The target is an ImmA/IrrE family metallo-endopeptidase from Sporolactobacillus.

Target sequence: MSSRIDQIVAAHIKRFKTNDPFKIAAANNIMVKFWTFSNNEVFGIYRYERRNRFVFINRNLPISQQIFTCGHEVFHALYHTRMNTLFLSKNTLYPVGRFEREASEYSTKLLLYGISKNSDMTKESVCKEYGIPYEMQQYM

Starting binder: MDLETIAEEIKKAVDELIDLLLEVRKKLGKSSDDEEKKKLEKQTKILIQAISDLVFIHEQIQEMINQ

All structures and effects on binding here are computed predictions, not measurements.

## Round 1: Lys11 and Val55

Problem: The starting binder is our first template. Its Lys11 rests on target Trp35, and its Val55 on target Trp35, Ile45 and Phe56. What follows from swapping Lys11 to Leu and Val55 to Ala?

Solution: The pair is predicted to weaken binding greatly. Both new residues touch Trp35, but alanine loses the other two partners, probably leaving a hydrophobic patch underfilled.

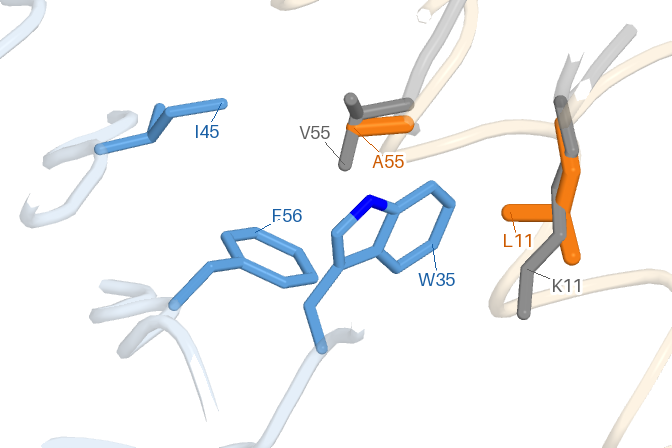
Lys11 to Leu and Val55 to Ala (old side chains gray, new orange) beside target Trp35, Ile45 and Phe56 (blue). In every panel, a dashed line is a polar contact in that particular model; the discussion ignores those that don't recur across predictions.

## Round 2: Ile18 and Val55

Problem: Binder Ile18 lies against target Phe37 and Val42. What if Ile18 to Leu accompanies Val55 to Ala at that hydrophobic patch?

Solution: This is expected to hurt badly. Leucine keeps both partners and adds target Leu86, while alanine again reaches only Trp35. The shared alanine is the likeliest cause, though it is never tested alone.

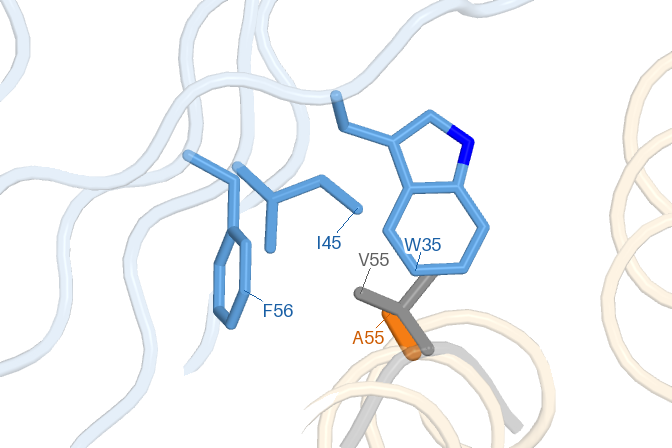
Val55 to Ala beside target Trp35, Ile45 and Phe56.

## Round 3: Arg25 and Ser52

Problem: Binder Arg25 touches target Leu88 and Tyr94 and hydrogen-bonds to Thr92; binder Ser52 hydrogen-bonds to target Arg47. How do Arg25 to Tyr and Ser52 to Lys fare?

Solution: Predicted binding weakens sharply. Tyrosine keeps the packing but loses the Thr92 bond. Lysine reaches target Ile45, Arg47 and the backbone of Tyr46 and Met83, yet a long, positive side chain may sit poorly beside arginine.

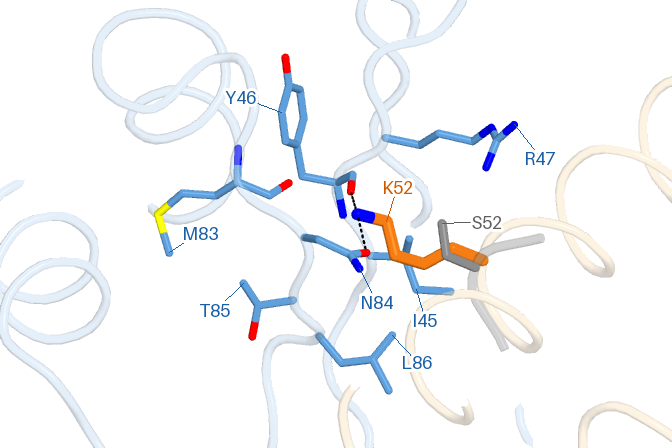
Ser52 to Lys near target Ile45, Tyr46, Arg47 and Met83.

## Round 4: Ile18 and Gly29

Problem: Binder Ile18 covers target Phe37 and Val42, while binder Gly29 grazes target Leu93. What about Ile18 to Gln and Gly29 to Lys?

Solution: These swaps are expected to hurt. Lysine finds no steady partner. Glutamine hydrogen-bonds to target Ser38 and Asn39 but leaves Val42, and binder Asp15 loses its bond to Ser38. The new polar contacts apparently do not repay these losses.

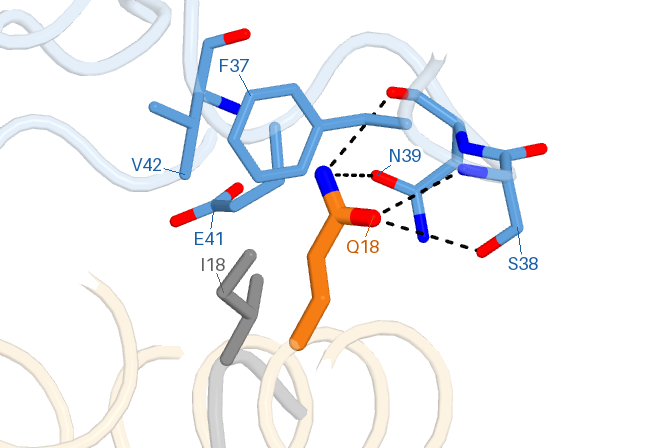
Ile18 to Gln near target Phe37, Ser38, Asn39 and Val42.

## Round 5: Leu21 and Leu22

Problem: Binder Leu21 skims target Leu86 and Leu88, and binder Leu22 leans on Leu88. Do Leu21 to Phe and Leu22 to Ile matter?

Solution: Predicted binding is about the same, so the template stays. Phenylalanine settles against both target leucines while isoleucine loosens from Leu88, so gain and loss may cancel.

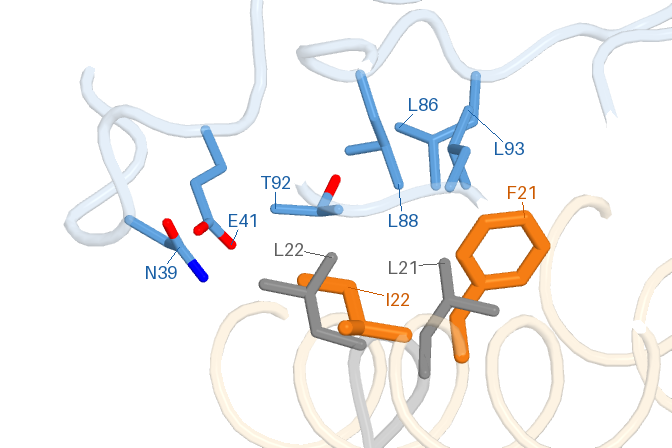
Leu21 to Phe and Leu22 to Ile near target Leu86 and Leu88.

## Round 6: Asp19 and Lys26

Problem: Binder Asp19 brushes target Asn39, and binder Lys26 has no lasting target contact. What do Asp19 to Asn and Lys26 to Gln do?

Solution: They are expected to make little difference and are not kept. Both positions remain peripheral, which probably makes their charges dispensable.

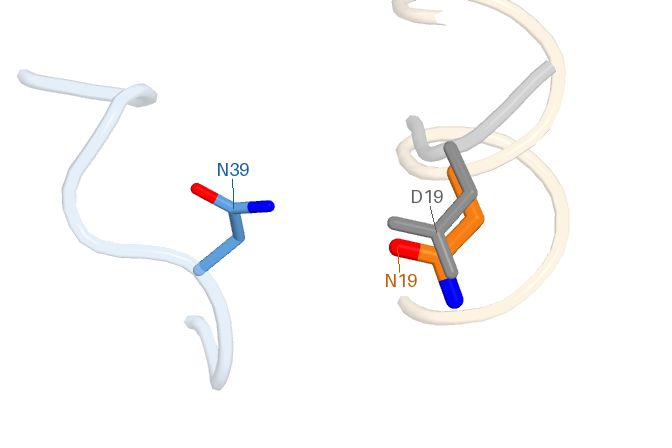
Asp19 to Asn beside target Asn39.

## Round 7: Lys11 and Asp15

Problem: Binder Lys11 lies on target Trp35, and binder Asp15 hydrogen-bonds to target Ser38. What comes of Lys11 to Arg and Asp15 to Met?

Solution: No real change in binding is predicted, and the template stands. Arginine retains Trp35 and bonds to the backbone of target Thr36. Methionine trades a hydrogen bond for packing against target Phe37 and Ser38, perhaps an even exchange.

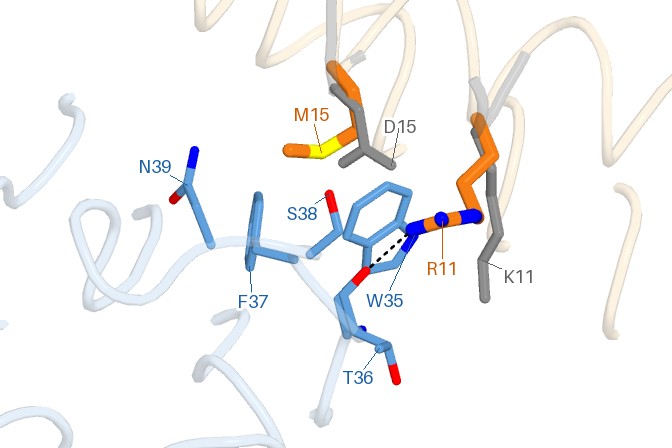
Lys11 to Arg and Asp15 to Met along target Trp35 through Asn39.

## Round 8: Glu41 and Val55

Problem: Binder Glu41 hardly reaches target Tyr94; binder Val55 sits among target Trp35, Ile45 and Phe56. How about Glu41 to Ile and Val55 to Ile?

Solution: The expected effect is neutral, so neither carries forward. Binder Ile41 stays marginal. Ile55 adds target Phe37 to valine's partners, suggesting that valine already covers this patch adequately.

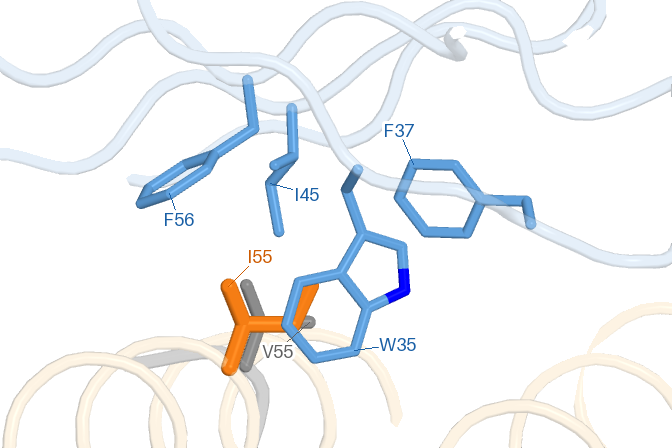
Val55 to Ile among target Trp35, Phe37, Ile45 and Phe56.

## Round 9: His58 and Gln60

Problem: Binder His58 touches target Trp35, while binder Gln60 has no steady partner. What happens with His58 to Asn and Gln60 to Met?

Solution: Predicted binding holds level, and the template is unchanged. Asparagine still meets Trp35 and methionine stays unengaged, so histidine does not seem essential.

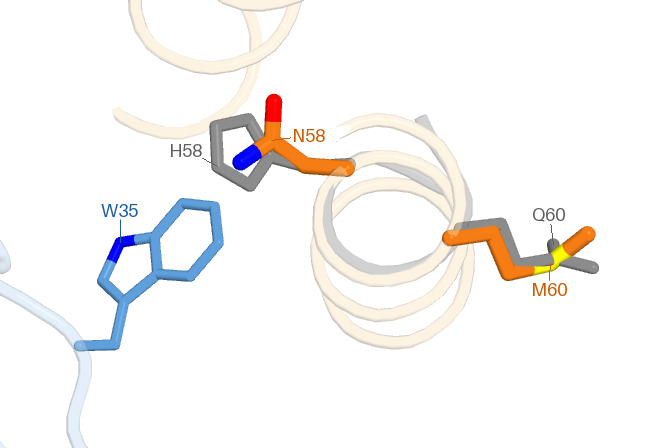
His58 to Asn and Gln60 to Met, with target Trp35.

## Round 10: Val55 and Phe56

Problem: Binder Val55 occupies the patch around target Ile45, and the binder's own Phe56 lies across target Arg47, Glu49 and Phe54. What of Val55 to Leu and Phe56 to Asn?

Solution: Together they are predicted to weaken binding severely. The binder cannot be placed reliably, so its new contacts are unknown. Losing the aromatic ring, reshaping its neighbor, or both could be responsible.

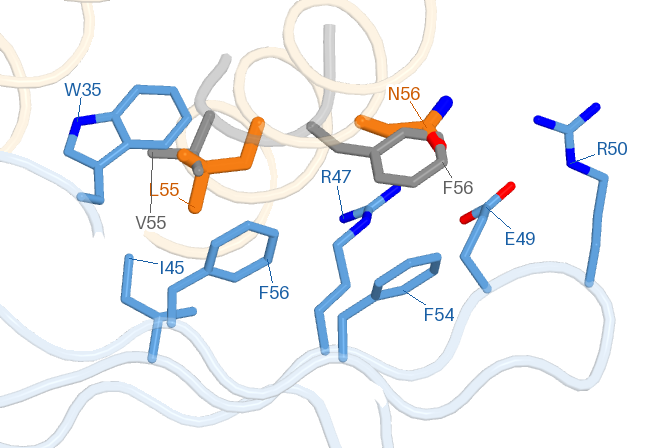
Val55 to Leu and Phe56 to Asn, with target Trp35, Ile45, Arg47 and Phe54.

## Round 11: Asp15 and Gln49

Problem: Binder Asp15 bonds to target Ser38, and binder Gln49 grazes target Arg47 and Asn84. Where do Asp15 to Glu and Gln49 to Glu lead?

Solution: They are predicted to strengthen binding, and both enter the template. Binder Glu15 rests against Ser38, and binder Glu49 hydrogen-bonds to Asn84. Elsewhere, binder Val55 gains target Phe37, and binder Glu63 forms a salt bridge with target Lys33. Negative charge near Arg47 may contribute, but neither swap is isolated.

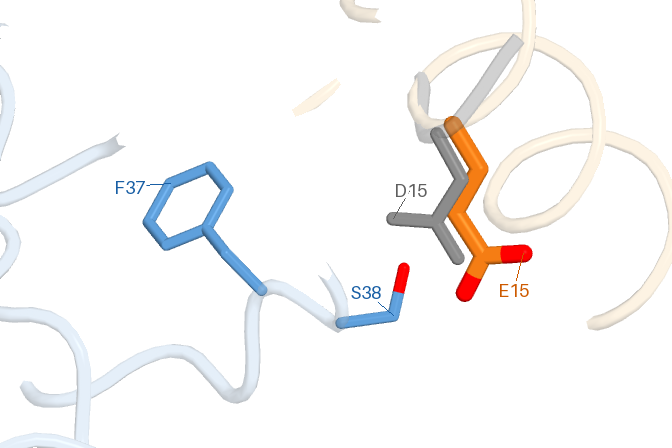
Asp15 to Glu beside target Phe37 and Ser38.

## Round 12: Ser52 and His58

Problem: In the new template, Ser52 bonds to target Arg47 and His58 touches target Trp35. How do Ser52 to Trp and His58 to Ile compare?

Solution: They are expected to hurt greatly. Isoleucine keeps Trp35, while tryptophan spreads over target Ile45, Arg47 and Phe54. Binder Val55 loses target Phe37 and Ile45, and the salt bridge to target Lys33 disappears, suggesting that the bulky ring dislodges the helix.

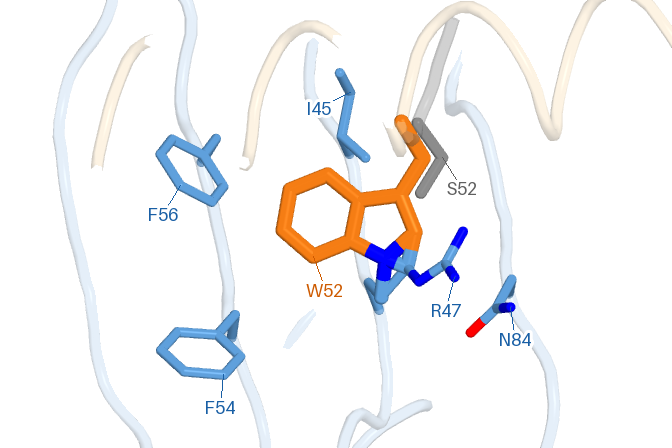
Ser52 to Trp near target Ile45, Arg47 and Phe54.

## Round 13: Lys11 and Phe56

Problem: Binder Lys11 contacts target Trp35 and the Thr36 backbone; binder Phe56 covers target Arg47, Glu49 and Phe54. What follows Lys11 to Ala and Phe56 to Met?

Solution: Weaker binding is predicted. Alanine loses steady contact, while methionine keeps Arg47 and Phe54 and exchanges target Glu49 for target Phe56. Either the shortened side chain or the missing ring could explain the cost.

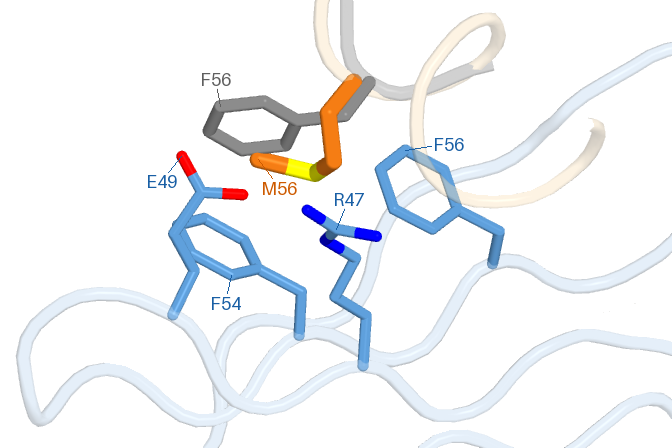
Phe56 to Met beside target Arg47, Glu49, Phe54 and Phe56.

## Round 14: Ile18 and His58

Problem: Binder Ile18 meets target Phe37 and Val42, and binder His58 meets target Trp35. What do Ile18 to Thr and His58 to Phe bring?

Solution: The combination is expected to hurt. Phenylalanine retains Trp35, but threonine scarcely reaches either partner. As with glutamine, a more polar residue at 18 seems to sacrifice useful hydrophobic contact.

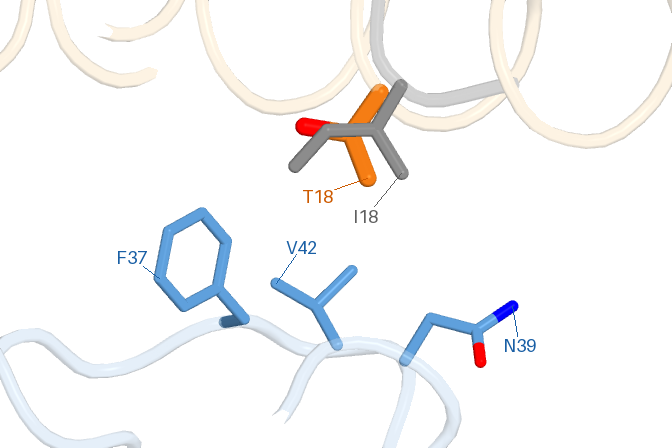
Ile18 to Thr near target Phe37, Asn39 and Val42.

## Round 15: Arg25 and Ser52

Problem: Binder Arg25 lies on target Leu88 and Tyr94, and binder Ser52 bonds to target Arg47. What about Arg25 to Leu and Ser52 to Thr?

Solution: These swaps are expected to help, and both join the template. Leucine keeps only Tyr94. Threonine preserves the hydrogen bond and packs against target Ile45 and Arg47, while binder Glu49 gains a salt bridge to Arg47. One extra methyl group plausibly fits where lysine and tryptophan are too large, though leucine may share the credit.

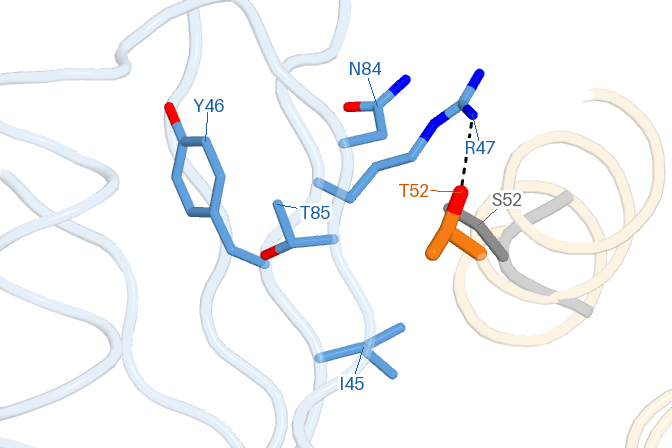
Ser52 to Thr beside target Ile45 and Arg47.

## Round 16: Lys30 and Val55

Problem: Binder Lys30 has no steady target contact, and binder Val55 now touches target Trp35, Phe37, Ile45 and Phe56. How do Lys30 to Glu and Val55 to Ile fare?

Solution: The pair is predicted to weaken binding. Glutamate stays unengaged and isoleucine keeps valine's partners, though binder His58 loses a hydrogen bond to Trp35. Since isoleucine is tolerated in round 8, the contacts offer no clear explanation.

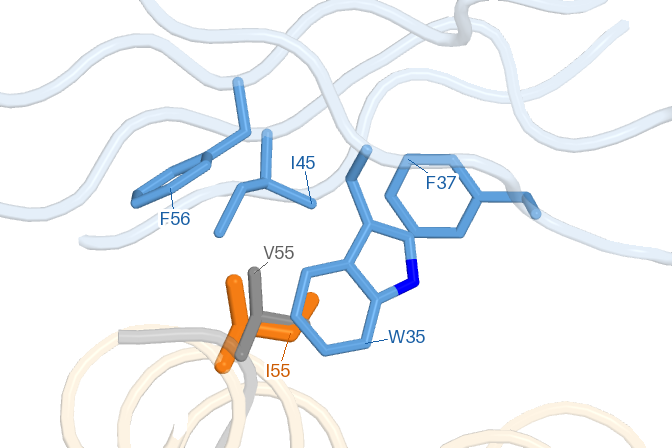
Val55 to Ile among target Trp35, Phe37, Ile45 and Phe56.

## What the target wants

The best design comes from round 15 and carries Asp15 to Glu, Arg25 to Leu, Gln49 to Glu and Ser52 to Thr.

Final binder: MDLETIAEEIKKAVEELIDLLLEVLKKLGKSSDDEEKKKLEKQTKILIEAITDLVFIHEQIQEMINQ

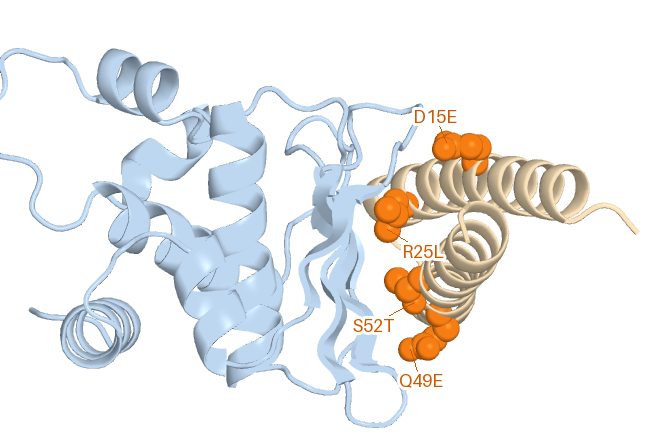
The final complex, with the target pale blue, the binder pale orange and the changed side chains as orange spheres.

The predictions favor a hydrophobic center: binder Val55 against target Trp35, Phe37, Ile45 and Phe56, binder Ile18 against target Phe37 and Val42, and binder Phe56 against target Phe54. Binder Lys11, Val14 and His58 surround Trp35, with some freedom at 11 and 58, while binder Leu22 and Leu25 meet target Leu88 and Tyr94.

Around target Arg47, they favor a small, hydroxyl-bearing threonine at binder position 52, with acidic residues at 49 and 53. Binder Glu15 and Glu63 add polar contacts with target Ser38 and Lys33.

With the caution that every swap is tested in a pair, the predictions argue against alanine at binder position 55, polar residues at 18, long or bulky residues at 52, and removing the ring at 56. Extra contacts seem to count for little when they disturb this fit.